Substitutions in a nanobody designed against acyl carrier protein

Our target is acyl carrier protein from Selenomonadaceae: MNDVRNAILQMLSDLHDDIPGDVSMNLLDGGYIDSFDIANLVPEIEACFHIEIPPEAVIPENFLSVDSMAMMVQKLQKEK

Our starting nanobody, numbered sequentially along its chain, is: EVQLVESGGGLVQAGGSLRLSCVASGITIETRIMAWYRQPPGNERDWVATILLEVKNYADSVKGRFTVSRDNAKNTLYLQMNSLEPEDTATYYCWDQKANIWGQGTLVTVSS

Folding the sequences together gives this model.
């Protein structure tokens, strides 16, 4: 799980240089990322973890924080 | 310009090993999502393995036999292939996710 979080942090850091390292911090409501960033993250997450993120999973609750994204990845990996 | 050049393919007997290399230029691969794909003769390109940092994922058919890795100093991606089977015969391609760039491929032929 830490490797998953570190990979997600790397993806976020490539988009913005001010991303906090706190994996539990609410990045979306905190204004660190927006819907444009989410659109960029989806294909990267799909490629990195070799999963498909269905449209119904692209919701704010899954992208609030690094932890939220990691939990989404883990759930999708199990449903495969 | 981003370029990926694969090498290390060849003819090997079943049960043998090969290490493929993908030398990258125009990008620094250390923090990039990189992958190996393969295209068996007459078939579509199939995913083999992906790496970002310490996250490595493998197709079920190669899990336990193949290892993806990188050497950041040489800007090179590797695929260590062990316990090769005739079904592993394919042209192997290196891929960079962000640039969506492929190498020209390196042919691996596994004889029984």
């Amino acid at each position: 799980m830490n490797d998953v979080r570190n990979a997600i942090l790397q993806m976020l850091s490539d988009l913005h240089d001010d991303i906090p390292g706190d994996v539990s911090m609410n990045l979306l409501d905190g204004g660190y990322i927006d819907s444009f960033d989410i659109a960029n993250l989806v294909p990267e997450i799909e490629a990195c973890f070799h999963i498909e993120i269905p449209p119904e999973a692209v919701i704010p609750e899954n992208f609030l924080s690094v932890d939220s994204m990691a939990m989404m990845v883990q759930k999708l990996q199990k449903e495969k | 310009e981003v370029q990926l050049v694969e090498s290390g393919g060849g003819l090997v007997q079943a049960g043998g090993s090969l290490r493929l290399s993908c030398v990258a230029s125009g990008i620094t691969i250390e923090t990039r999502i990189m992958a190996w794909y393969r295209q068996p003769p007459g078939n579509e390109r199939d995913w083999v393995a992906t790496i970002l940092l310490e996250v490595k994922n493998y197709a079920d058919s190669v899990k336990g036999r193949f290892t993806v890795s990188r050497d950041n100093a040489k800007n090179t991606l590797y695929l260590q292939m062990n316990s090769l089977e005739p079904e592993d015969t394919a042209t192997y391609y290196c891929w960079d996710q962000k640039a969506n760039i492929w190498g020209q491929g390196t042919l691996v032929t596994v004889s029984s």

The structures and binding effects we discuss are all model predictions, and experiments might show something different.

We begin with T31H in the binder's CDR1, where the threonine rests against target Q10. Predicted binding is essentially unchanged. Histidine meets the same glutamine, so its ring seems to add nothing useful. The starting design remains the template, meaning the best design so far, on which each new variant is built.

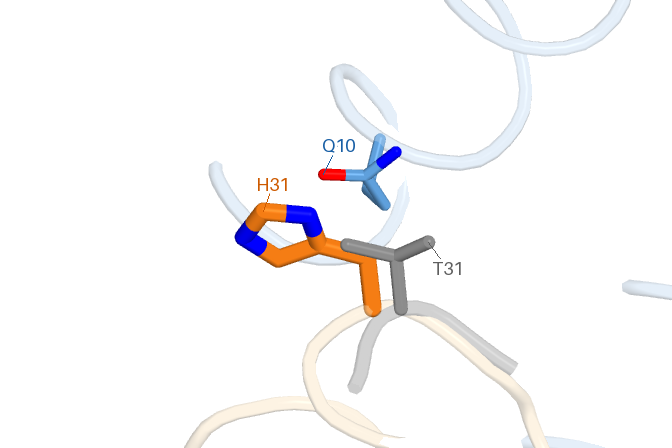
T31H beside target Q10, with the old side chain in gray, the new one in orange and the target in blue. These views use one predicted model apiece and draw its polar contacts as dashes; the description keeps to bonds found in a majority of the models.

Now take T50R in CDR2, which replaces a threonine lying against target C48. The calculation strongly disfavors it, and we keep the template. The model cannot place this variant reliably, so we have no new contacts to read. Perhaps a long, charged arginine is hard to accommodate beside a largely nonpolar cysteine.

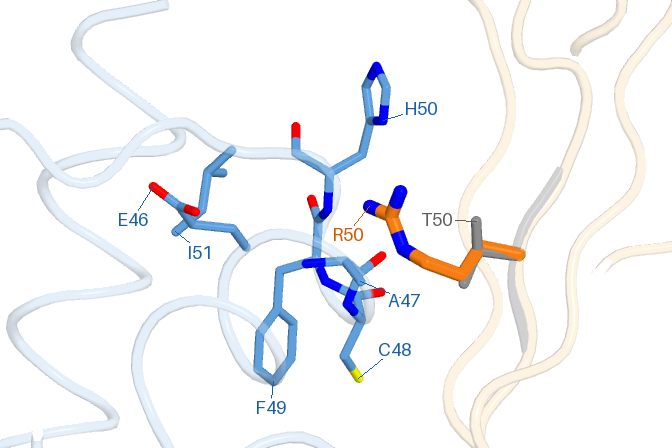
T50R laid onto the earlier design's pose, with target residues E46 through I51.

The next variant pairs T50Y, at that same contact with target C48, with Q97N in CDR3, where glutamine only grazes target E44 and A47. The result is a large predicted loss, again without a dependable pose, and neither substitution is kept. Tyrosine, like arginine, may be too bulky for binder position 50, but we cannot separate its effect from that of Q97N.

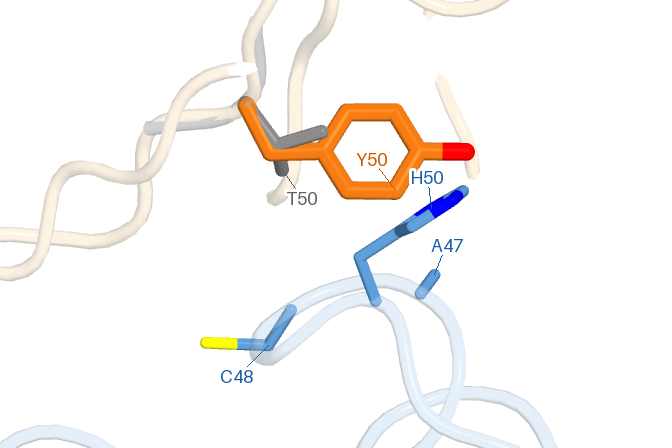
T50Y laid onto the earlier design's pose, near target A47, C48 and H50.

With L52T we change a CDR2 leucine that nestles among target A7, M11 and C48. This is predicted to diminish binding sharply, so the leucine stays. No trustworthy arrangement of the complex emerges. Those target side chains form a hydrophobic patch, and a shorter, more polar threonine would probably cover it poorly.

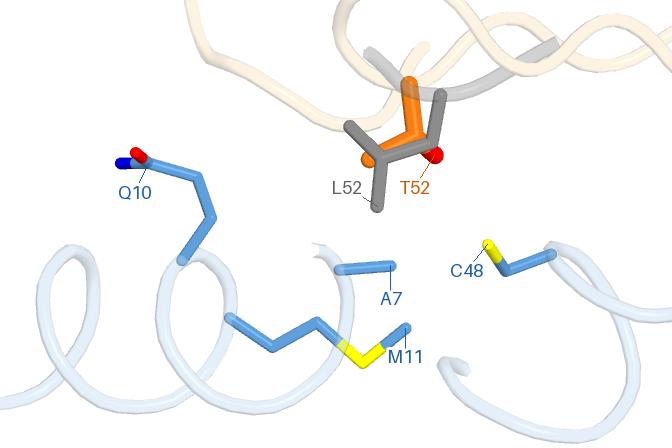
L52T with target A7, Q10, M11 and C48.

Consider I33F together with V55I. In CDR1, I33 touches target E44, A47 and C48, while in CDR2, V55 touches target D3 and F49. The pair is computed to be highly unfavorable, and the template stands. The binder's placement becomes uncertain. Both substitutions add bulk, so crowding is plausible, though this variant cannot tell us at which position.

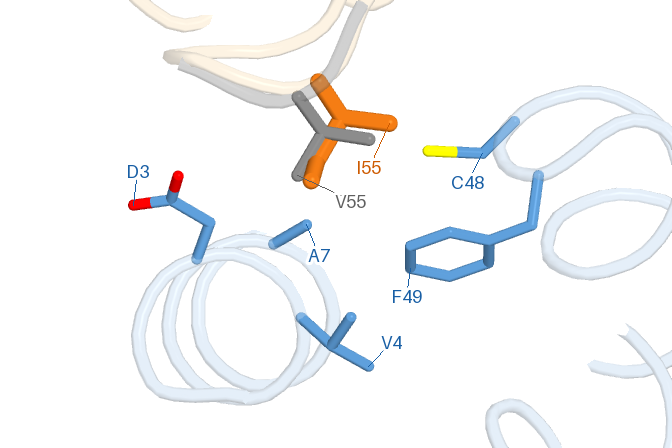
V55I with target D3, V4, A7, C48 and F49.

We turn to T50G with Q97R, which removes the side chain that meets target C48 and puts a positive charge where glutamine brushes target E44 and A47. This variant is favored by the calculation, and both substitutions enter the template. Binder R97 lies against both of those residues and forms a salt bridge with target E44, while G50 has no stable contact. Elsewhere, binder N57 gains target H50, and binder I33 loses target E44 and A47. The charge pairing is an appealing explanation, but the substitutions arrive together, so neither can take the credit alone.

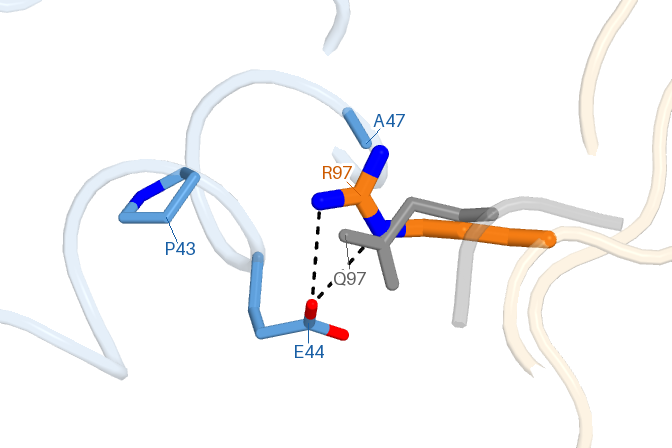
Q97R with target P43, E44 and A47.

On this template we try T31K, returning to the threonine beside target Q10. The calculation sees no real difference, and the substitution is not adopted. Lysine touches Q10 just as threonine and histidine do, which suggests that this contact makes few demands on size or charge.

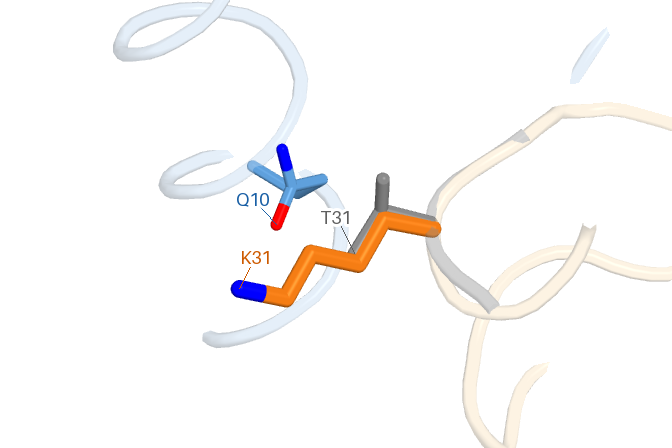
T31K beside target Q10.

E54T changes a CDR2 glutamate that sits against target D3, one acidic residue next to another. It is predicted to diminish binding greatly, and the glutamate stays. Yet the threonine makes a hydrogen bond to D3, and we might have expected that removing a like charge would help. The contacts do not explain this result.

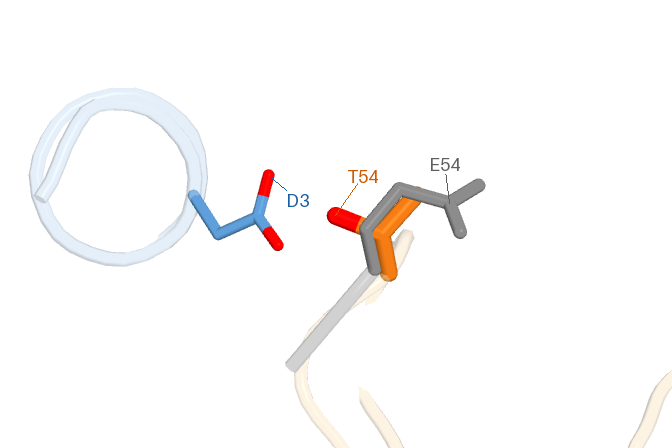
E54T beside target D3.

Here is I33F on its own, in a template where the isoleucine touches only target C48. It is computed to be about neutral, so we retain isoleucine. Phenylalanine reaches target A47 as well as C48, to no evident benefit. That casts some suspicion on V55I in the earlier pair, but the template now has glycine at position 50, which might leave more room for the ring.

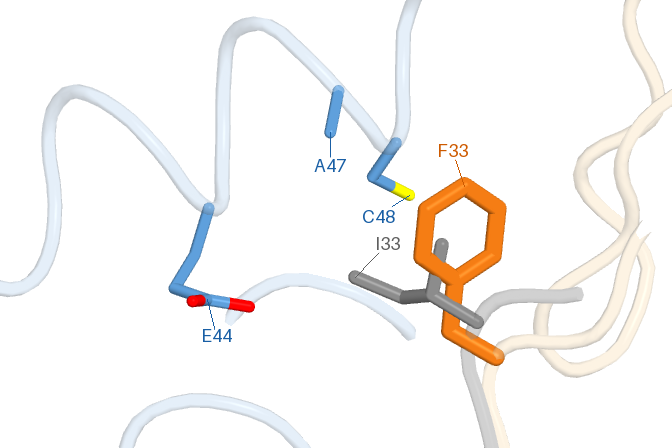
I33F with target E44, A47 and C48.

Next comes N57E in CDR2. The asparagine hydrogen-bonds to the backbone of target C48 and touches target F49 and H50. The substitution is predicted to boost binding, and it joins the template. Glutamate stays against F49, gives up the other contacts and forms a hydrogen bond to target Q77, while binder I33 regains target A47. The longer side chain probably brings its carboxylate within reach of the glutamine's amide, a good hydrogen-bond donor.

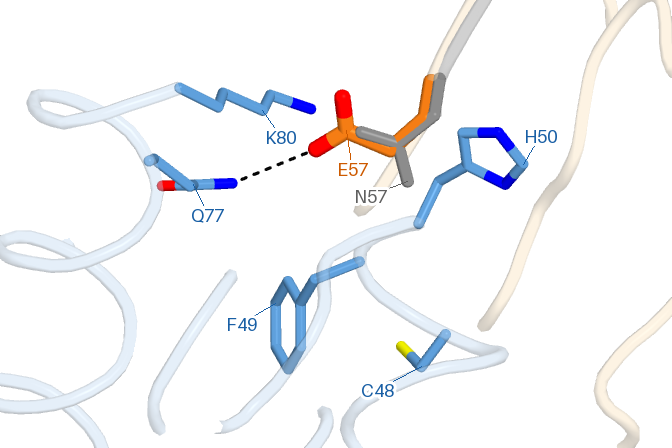
N57E with target C48, F49, H50, Q77 and K80.

T31N and L53K now come together. Binder T31 touches target Q10, and L53, in CDR2, lies across target N6 and Q10. The calculation heavily disfavors the pair, and we carry neither forward. There is no reliable pose to inspect. Since position 31 tolerates histidine and lysine, losing the leucine's nonpolar surface is the likelier cause, although that remains an inference.

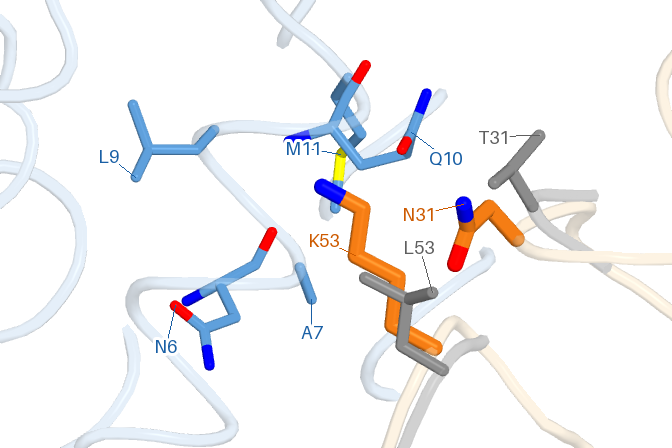
L53K and T31N laid onto the earlier design's pose, with target N6, A7, L9, Q10 and M11.

Another variant combines T31K, I33L and G50T. In the template, T31 meets target Q10, I33 meets target A47 and C48, and G50 has no lasting contact. The combination is computed to be favorable and becomes the template. K31 and L33 keep their predecessors' partners, and the restored T50 touches target C48 again. Refilling that space may help, as may leucine's different shape, while T31K alone was neutral on an earlier template. We cannot divide the credit, but we do see that glycine at position 50 is dispensable.

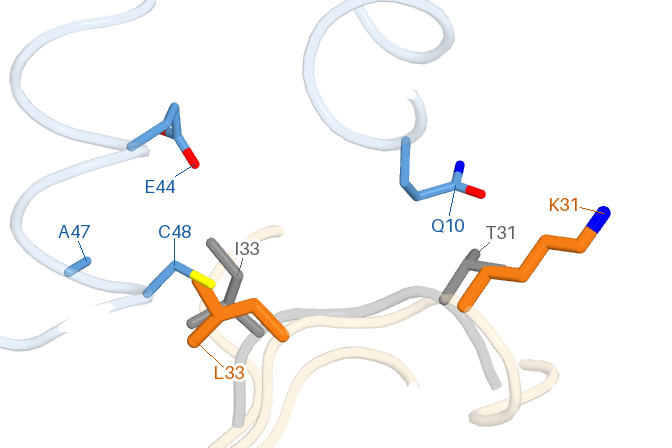
I33L and T31K with target Q10, E44, A47 and C48.

What about L53D, which puts a short acid in place of the leucine spanning target N6 and Q10? It brings a large predicted loss, and the leucine is kept. Aspartate holds on to Q10 alone, and the effects spread. Binder L52, V55 and R97 pick up target Q10, N6 and P43, respectively, but binder E54 loses D3, V55 loses F49, and E57 loses its hydrogen bond to Q77. The leucine may therefore help to seat the whole of CDR2, which would also fit the variant containing L53K.

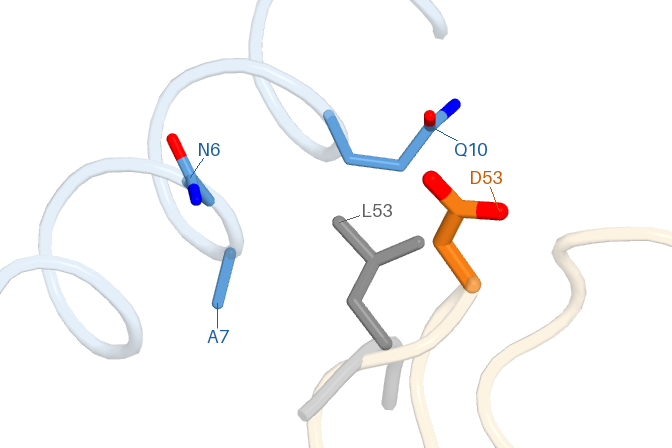
L53D with target N6, A7 and Q10.

In E57Y, an aromatic ring replaces the glutamate that touches target F49 and hydrogen-bonds to target Q77. This is strongly disfavored by the calculation, leaving the template as it is. Tyrosine preserves both interactions and even adds target C48, so the contacts alone do not account for the loss. Since glutamate outperforms both asparagine and tyrosine, its charge or its particular length may be what matters.

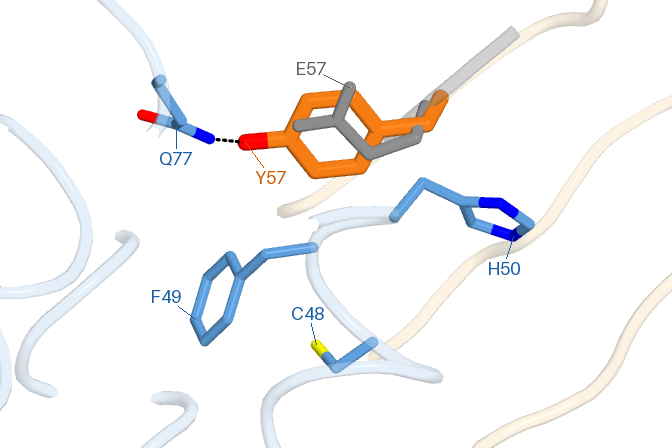
E57Y with target C48, F49, H50 and Q77.

We revisit the binder glutamate next to target D3 with E54L. The substitution is computed to be unfavorable and is set aside. Leucine still touches D3, so again we see no obvious local cause. Both replacements tried here remove a negative charge, which hints at an electrostatic role beyond this one neighbor.

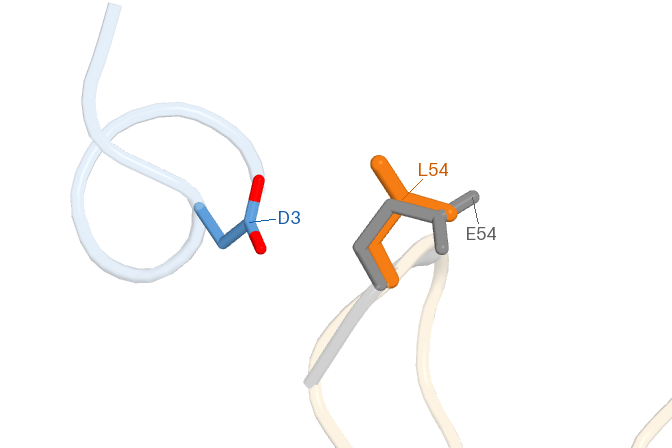
E54L beside target D3.

V55T swaps a methyl group for a hydroxyl on a valine that, in the current template, contacts target D3, A7, C48 and F49. It is predicted to diminish binding, and the valine stays. Threonine hydrogen-bonds to the backbone of D3 and still meets F49, but loses A7 and C48. The new bond apparently fails to repay the loss of nonpolar contact.

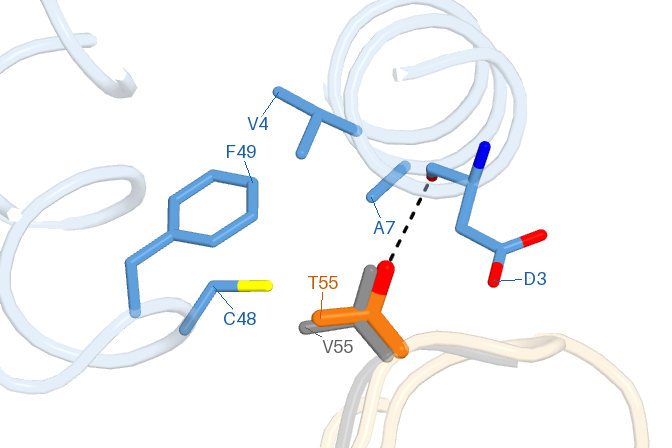
V55T with target D3, V4, A7, C48 and F49.

The best design overall thus carries T31K, I33L, N57E and Q97R, with position 50 back at its original threonine. It shows a large predicted gain over the start, and the model is confident of its interface.

Its sequence is: EVQLVESGGGLVQAGGSLRLSCVASGITIEKRLMAWYRQPPGNERDWVATILLEVKEYADSVKGRFTVSRDNAKNTLYLQMNSLEPEDTATYYCWDRKANIWGQGTLVTVSS

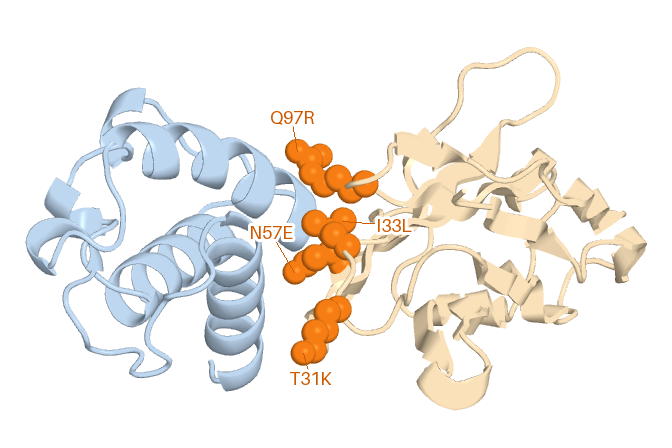
The whole final complex, with the target in pale blue, the binder in pale orange and the side chains that differ from the start as orange spheres.

So what does this target want from a binder? The predictions favor moderately sized, mostly nonpolar side chains around target C48. Binder L52 covers target A7, M11 and C48, V55 extends that cover to target F49, and L33 meets target A47 and C48. A compact threonine suits binder position 50, and leucine at 53 lies over target N6 and Q10. Framework W47 touches target H50, but it is never varied, so its importance is untested.

Around that center, the predictions favor particular charged residues on the binder: glutamate at 57 to reach target Q77, glutamate at 54 for reasons the contacts leave open, and arginine at 97 to pair with target E44, although its contribution is never isolated. Binder position 31 appears permissive, and position 33 accepts several hydrophobic shapes, at least in some backgrounds.

The calculations argue against making binder positions 52 and 55 polar, putting a charge at 53, placing a large side chain at 50, or giving up the glutamates at 54 and 57. They also caution us against judging a substitution by one new hydrogen bond or one added contact, since either can accompany a predicted loss in binding.